Antibody recognition of a MADF domain-containing protein

The target is a MADF domain-containing protein from Obtectomera.

Target sequence: MDKEDSIRLIQLYGSFKMLWDSKDPDHLNKSKREDCWRKISKEMKLPIPELKKKLDSLTGSYRREKSKQRKSNITGSGKDSFI

Starting antibody Fv, with heavy (HC) and light (LC) chains each numbered sequentially: VH: QVQLVQSGAEVKKPGSSVKVSCKASGGIYNYNIFGWVRQAPGQGLEWVGSVESDNGKANYARKFQGRVTITADKSSNIAYMELTSLRFEDTAVYYCARIMIFFGLLLGEEPPGNFDVWGQGTTVTVSS VL: QSALTQPPSASGSPGQSVTISCTGTYNNIGKSDSVSWYQQHAGKVPKLMIFEVSIRFSGVPDRFSGSKSGNTASLTVSGLQAEDEADYYCSSYDDSTKEVVFGGGTKLTVL

Predicted starting complex, target first:
């Protein structure tokens, strides 16, 4: 999955608020969550397990990059390093 | 994928009101944050306000507070901006734009402020 | 007056590098991870180039880079090309006012 597909995955996931917002009334609804993931999978043309694994990897990388930046008073040394 | 198509140009008199629409099409998204950004002739970009499509929560620049109303119709995927008590200095191109959702928002670290999709703009001319 | 200060103009020859500054306050640049940069060609709509300080948006060439130090964000365009001639706007979120704010814009001329 290249950088453009990774950004697209993050945007698609984010557009389904119930998947990531714990205050959404459907957040724990397994059937509706699976419906959202099927739509993402169809759009990305990739299997749901692969997409979930990639999103988890991107989230971890983002958190590590933000932690480095908070310890440094300079941002942008790696450009888009976590992607 | 997502396209934003805005309503046509408007010519208005001072003291009147204008309502601009922005229809989102394409994609399968159920949550959007629509922003409105204006640009007066020869001037820079200026944020007017934003609205979340799921709950209708809007935020406005203080400069426009009391004169602007921004709404979204979830079922039609249309956002609206209404600006009242129009003045000559309100003459501008009014853009609708979608706020890009990314990890800053998803993880509760930063509010969104990145506009990744822009409408074609709606020219509003305030003239006597 | 814009909440973020940019130089009104910048220029460079093809192949050179140019850096455009965007200076604000602690509340809108220093503590913000939401700094963005937009390119606008004459008569066109703005195009997102950089978001979250340093991340290039889809399709943006790697000769565009963003950074931040203190209350100043910077856009660097290396290997200047004729099509880079445009207006450039920085943007951020001001947590104290809860507003999206823009710089006044920089007209980049390619000589």

All structures and binding effects described here are computational predictions, not measurements.

The first candidate carries HC F102L + LC S58N, and in their presence predicted binding is greatly diminished. HC Phe102, in CDR-H3, lies against target Ile10, Tyr62 and Phe82, whereas leucine finds no lasting partner. In CDR-L2, asparagine only grazes target Glu4, where serine rested. The missing aromatic ring is a plausible cause, although both mutations may contribute. The starting design remains the current lead.

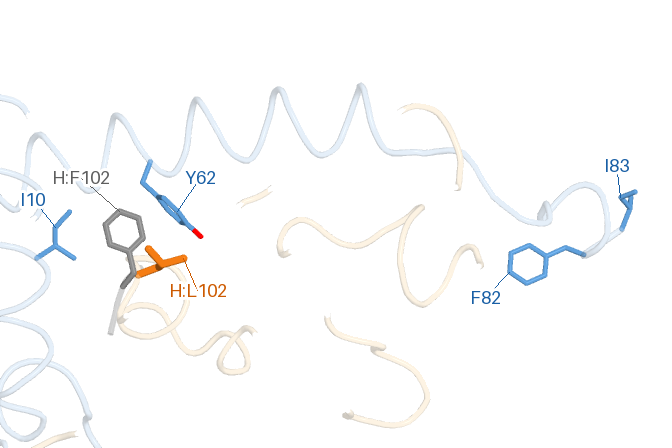
HC F102L beside target Ile10, Tyr62 and Phe82, with the old side chain gray, the new one orange and target residues blue. In every panel, a dashed line is a polar contact in that particular model; the discussion ignores those that don't recur across predictions.

Consider HC N30D + HC L106I. The pair is predicted to help binding. In CDR-H3, isoleucine keeps leucine's contacts with target Tyr13 and Trp20 and adds Gly14, suggesting that its branching suits this surface. In CDR-H1, aspartate stays against target Phe16, though a backbone hydrogen bond to Ser15 is absent from this model. This candidate becomes the current lead.

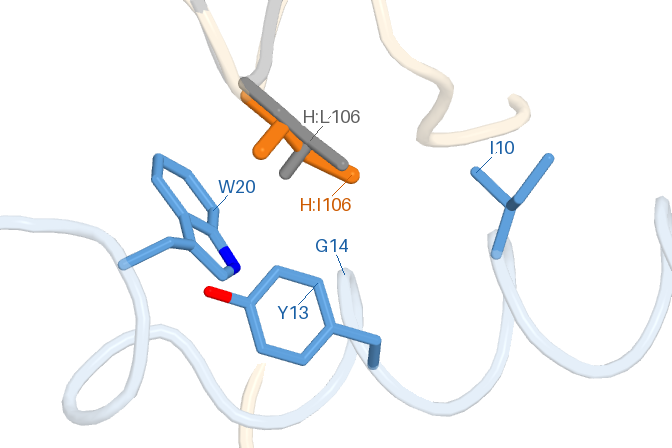
HC L106I with target Ile10, Tyr13, Gly14 and Trp20.

HC Y31D + LC D33N is expected to lower affinity sharply. In the current lead, HC Tyr31 covers target Ser15, Lys17 and Trp20, while LC Asp33, in CDR-L1, forms a salt bridge with target Lys66. The candidate gives up both a ring and that charge, but it cannot be placed reliably on the target, so its contacts are unknown.

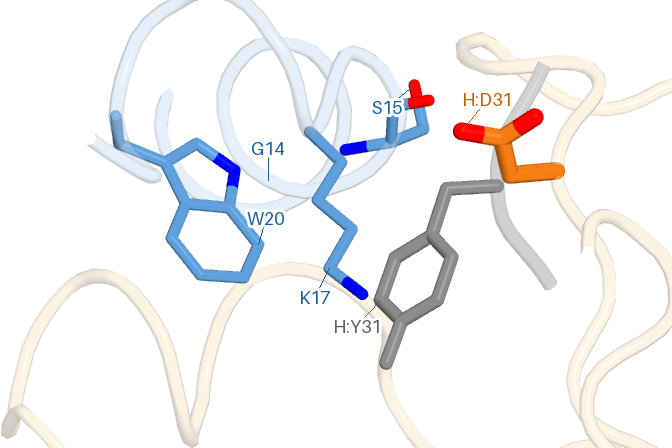
HC Y31D, laid onto the current lead's pose, near target Ser15, Lys17 and Trp20.

With HC L105D + LC D33E, modelled binding is much weaker. The first mutation puts a charge where a CDR-H3 leucine meets target Trp20, and the second lengthens the acid paired with target Lys66. Stripping water from a carboxylate beside tryptophan could be costly, but there is no dependable pose to confirm this.

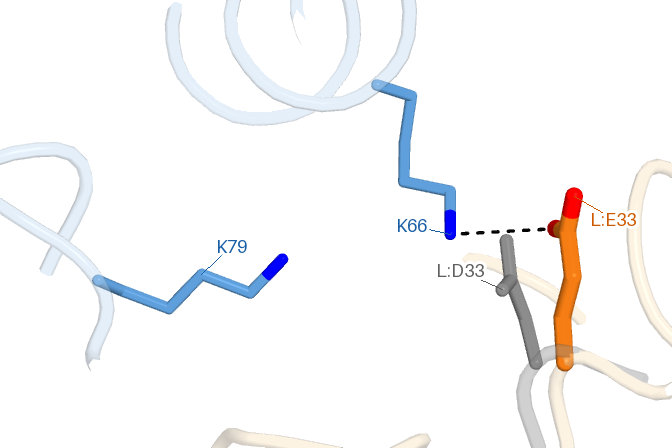
LC D33E with target Lys66 and Lys79.

Take HC F103L + HC L105Y, both in CDR-H3. Together they improve predicted binding. HC Leu103 retains target Ile10, Leu58 and Tyr62 while letting go of Leu55, Thr59 and Phe82, and HC Tyr105 takes over the contact with target Trp20. HC Glu110 gains a salt bridge with target Lys66, so the loop may settle better despite the smaller side chain at 103. Both mutations join the current lead.

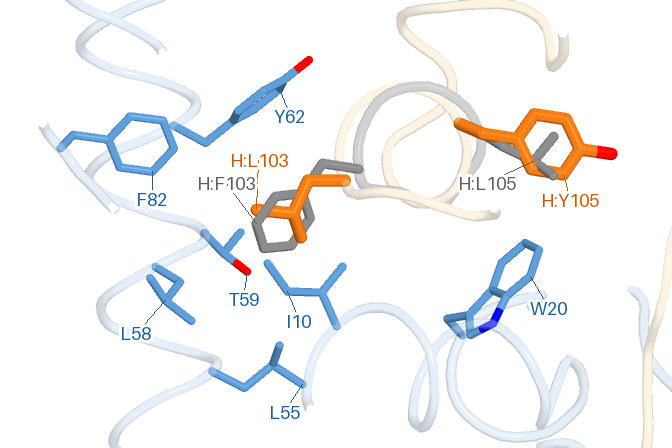
HC F103L + HC L105Y among target Ile10, Trp20, Leu58 and Tyr62.

HC L103W + LC S54H is expected to lower affinity. Tryptophan reaches further, adding target Tyr13, Leu55, Thr59 and Phe82, and the CDR-L2 histidine trades a hydrogen bond to the target backbone at Gly76 for one at Lys79. However, HC Leu107 loses target Arg63, and LC Asp33 loses a salt bridge with target Lys79. The added bulk may unseat its neighbours.

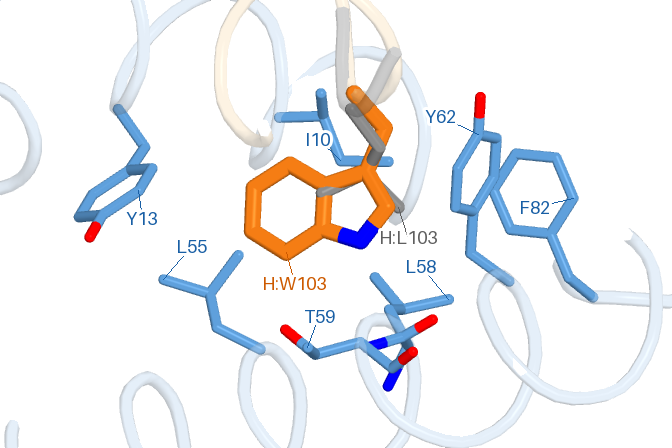
HC L103W among target Tyr13, Leu55, Leu58, Tyr62 and Phe82.

In the presence of HC Y31K + HC G104Y, computed binding is diminished. Lysine keeps the backbone bond to target Ser15, but abandons Trp20 and brings a positive charge near Lys17, which loses its salt bridge with HC Glu52. Tyrosine at HC 104 lacks glycine's backbone hydrogen bond to target Tyr62. Repulsion and an altered CDR-H3 shape could both matter.

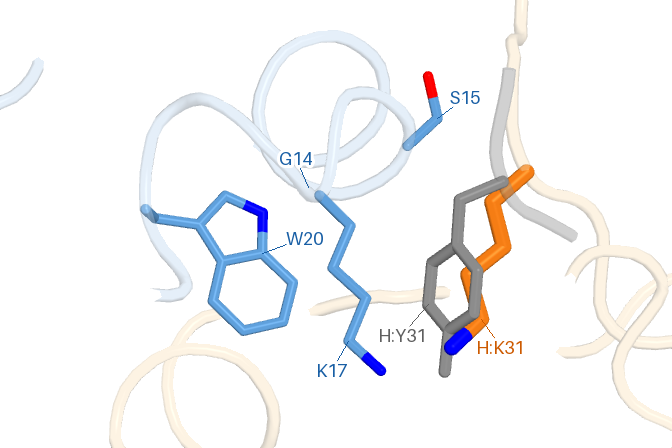
HC Y31K with target Ser15, Lys17 and Trp20.

Now take HC Y29E + LC S54T. Predicted binding hardly changes. The CDR-H1 glutamate exchanges tyrosine's contact with target Leu12 for a salt bridge to Arg8, while threonine leans on target Thr75 instead of bonding to Gly76. Salt bridges to target Lys66 and Lys79 are lost elsewhere. Gains and losses seem to cancel, and the current lead stands.

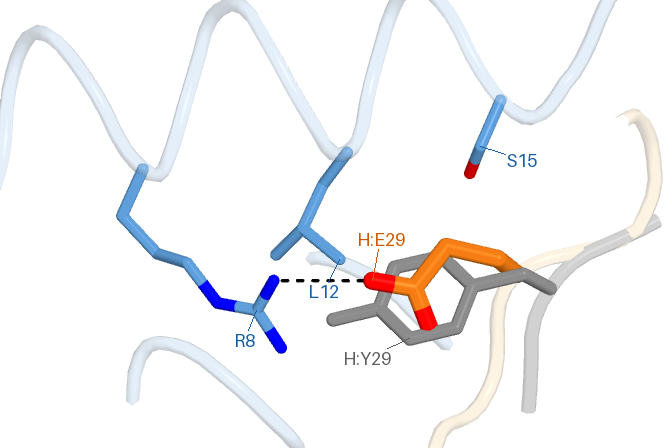
HC Y29E with target Arg8, Leu12 and Ser15.

HC I28W + HC I101N is expected to reduce affinity greatly. The CDR-H1 tryptophan engages target Ser15, Lys39 and Glu43, and the CDR-H3 asparagine hydrogen bonds to the backbone of target Gly14. These gains do not explain the result. The cost may lie in burying a polar amide, or in losses elsewhere, including the packing of LC Glu52 against target Tyr62.

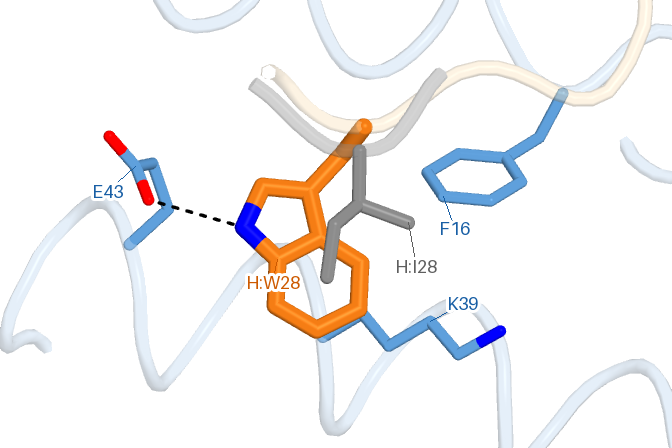
HC I28W with target Phe16, Lys39 and Glu43.

With HC I101L + LC S32Y, modelled binding is enhanced. Leucine stays over target Gly14 and gains a backbone hydrogen bond to Gln11, while neighbouring HC Phe102 exchanges target Ile7 for Tyr62. Position 32 of CDR-L1 makes no persistent target contact before or after, so any contribution from it is probably indirect. The current lead takes on both mutations.

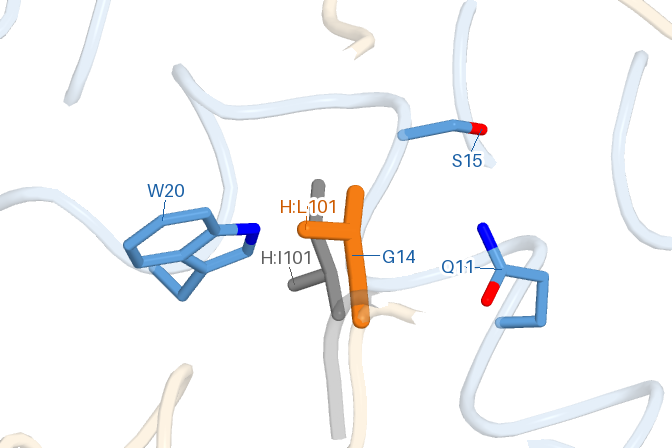
HC I101L with target Gln11, Gly14, Ser15 and Trp20.

Consider HC G104D + LC F51K. This pair is predicted to hurt binding severely. It replaces the glycine whose backbone bonds to target Tyr62 and the framework phenylalanine that rests on target Ile7. Charged side chains may suit neither site, although the candidate's placement is too uncertain to show what happens.

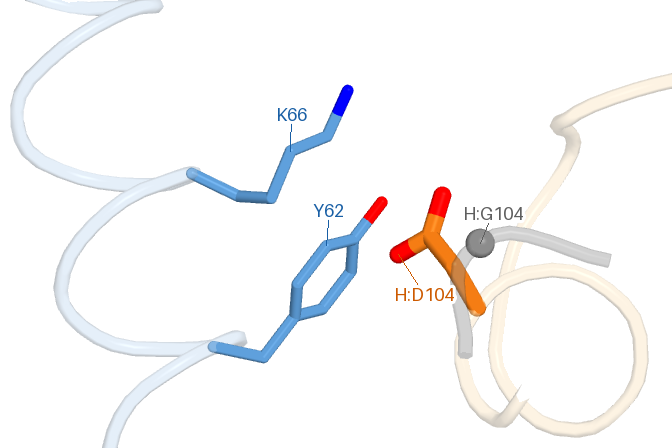
HC G104D, laid onto the current lead's pose, near target Tyr62 and Lys66.

HC Y105I + HC L107F is expected to lower affinity. Isoleucine loses tyrosine's now marginal contact with target Trp20, and phenylalanine meets the same target residues as leucine did: Thr59, Tyr62 and Arg63. Such small contact changes leave the decline largely unexplained.

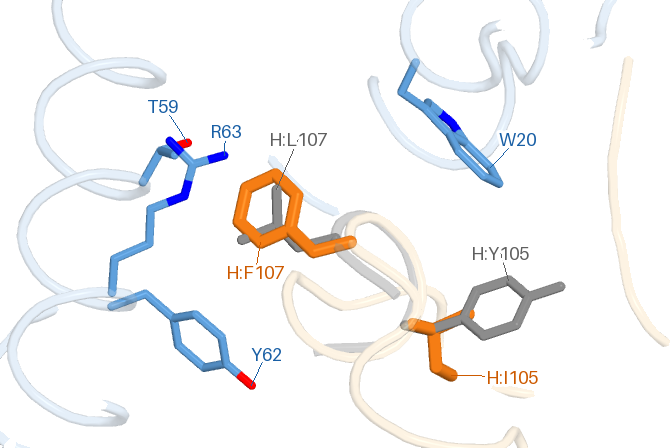
HC Y105I + HC L107F with target Trp20, Thr59, Tyr62 and Arg63.

In the presence of HC Y31D + LC S58V, predicted binding is diminished. Aspartate bonds to the target backbone at Ser15 and Lys17 but does not reach Trp20, while valine adds target Ile7 to the Glu4 contact. Each candidate lacking HC Tyr31 has fared worse, which suggests that its ring matters, though it is never mutated alone.

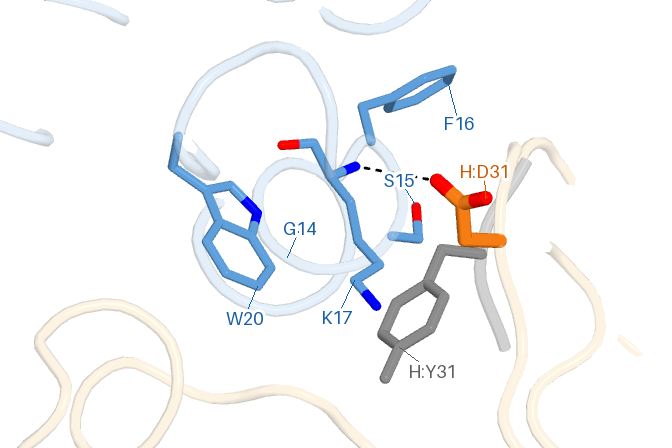
HC Y31D with target Ser15, Phe16, Lys17 and Trp20.

Turn to HC L101P + HC I106L. These mutations hurt computed binding. Proline, which has no backbone NH and restricts the loop, loses both the hydrogen bond to target Gln11 and the contact with Gly14. Leucine at HC 106 keeps all of isoleucine's partners, making proline the likelier cause.

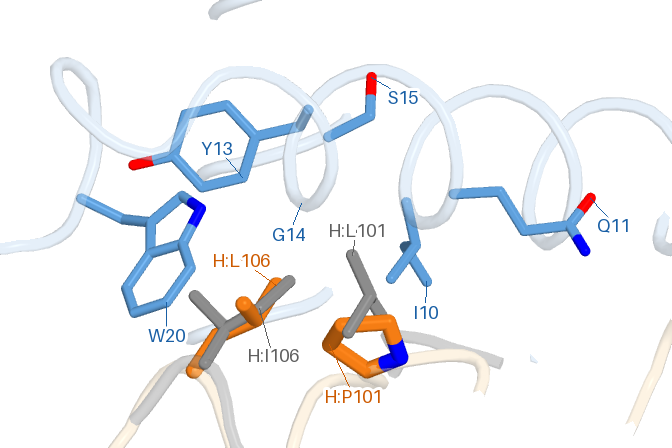
HC L101P + HC I106L with target Gln11, Tyr13, Gly14 and Trp20.

HC D30T + HC M100F is expected to leave affinity about intact. Threonine preserves the contacts with target Ser15 and Phe16 and adds a hydrogen bond, and the CDR-H3 phenylalanine settles against target Ile7, Ile10 and Gln11. Meanwhile HC Tyr29 loses interactions with target Phe16, Lys39 and Glu43, perhaps offsetting the gains. Neither mutation is kept.

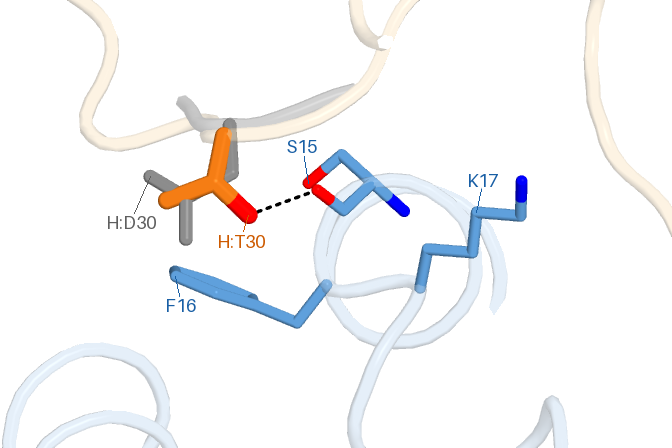
HC D30T with target Ser15, Phe16 and Lys17.

With HC L107Y + LC D33L, modelled binding is weaker. Tyrosine hydrogen bonds to target Thr59 but leaves Tyr62 and Arg63. LC Leu33 touches a broad patch, yet forfeits aspartate's salt bridges with target Lys66 and Lys79. Nonpolar contact may be a poor substitute for charge pairing between these lysines.

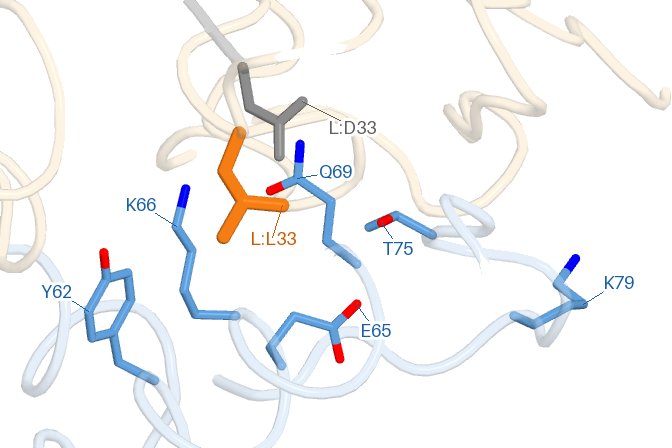
LC D33L among target Tyr62, Lys66, Gln69, Thr75 and Lys79.

Take HC G104S + LC E52F. The pair is predicted to hurt binding. Serine touches target Tyr62 without glycine's backbone hydrogen bond. In CDR-L2, phenylalanine finds target Phe82 but surrenders glutamate's hydrogen bond to Tyr62 and salt bridge with Lys79. The new packing apparently does not repay the lost polar bonds.

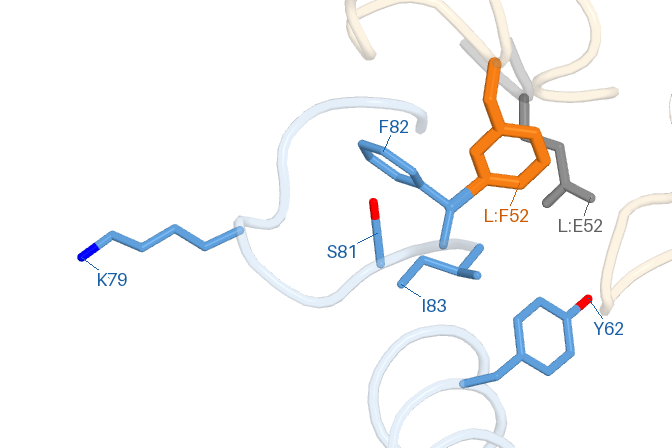
LC E52F with target Tyr62, Lys79 and Phe82.

The best design overall is the current lead, carrying HC N30D + HC I101L + HC F103L + HC L105Y + HC L106I + LC S32Y. Its predicted binding is far better than that of the starting antibody, and its interface is modelled with confidence.

Final sequence: VH: QVQLVQSGAEVKKPGSSVKVSCKASGGIYDYNIFGWVRQAPGQGLEWVGSVESDNGKANYARKFQGRVTITADKSSNIAYMELTSLRFEDTAVYYCARIMLFLGYILGEEPPGNFDVWGQGTTVTVSS VL: QSALTQPPSASGSPGQSVTISCTGTYNNIGKYDSVSWYQQHAGKVPKLMIFEVSIRFSGVPDRFSGSKSGNTASLTVSGLQAEDEADYYCSSYDDSTKEVVFGGGTKLTVL

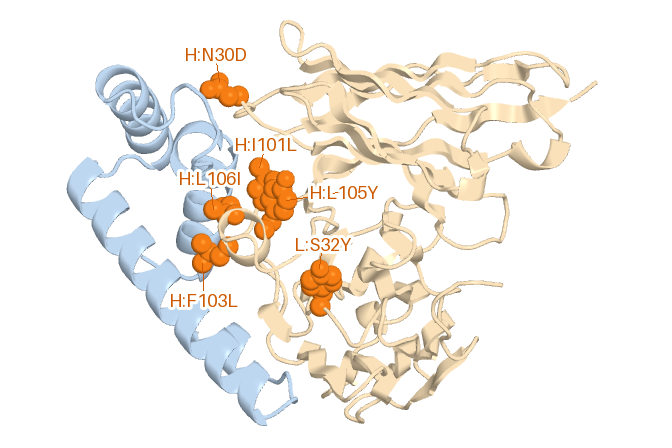
The final complex, with the target pale blue, the binder pale orange and side chains that differ from the start as orange spheres.

The predictions favor a largely hydrophobic CDR-H3 in which fit counts for more than bulk. HC Leu101 and HC Ile106 cover the target surface around Gly14, HC Phe102 and HC Leu103 meet target Ile10 and Tyr62, and HC Leu107 spans target Thr59, Tyr62 and Arg63. Glycine is preferred at HC 104, where the backbone bonds to target Tyr62. In CDR-H1, the models favor backbone pairing with target Ser15 and an aromatic HC Tyr31 against target Lys17 and Trp20.

Around this core, the favored design answers the target's positive charges with acids: HC Glu52 and HC Asp54 for Lys17, HC Glu109 for Arg70, HC Glu110 and LC Asp33 for Lys66, and LC Asp33 and LC Glu52 for Lys79. Because the mutations come in pairs, preferences at single positions remain inferences. With that caution, the predictions argue against removing the acids at LC 33 and 52, placing charge at HC 31, 104 or 105 or LC 51, putting asparagine or proline at HC 101, losing the ring at HC 102, and enlarging the leucines at HC 103 and 107 into aromatics.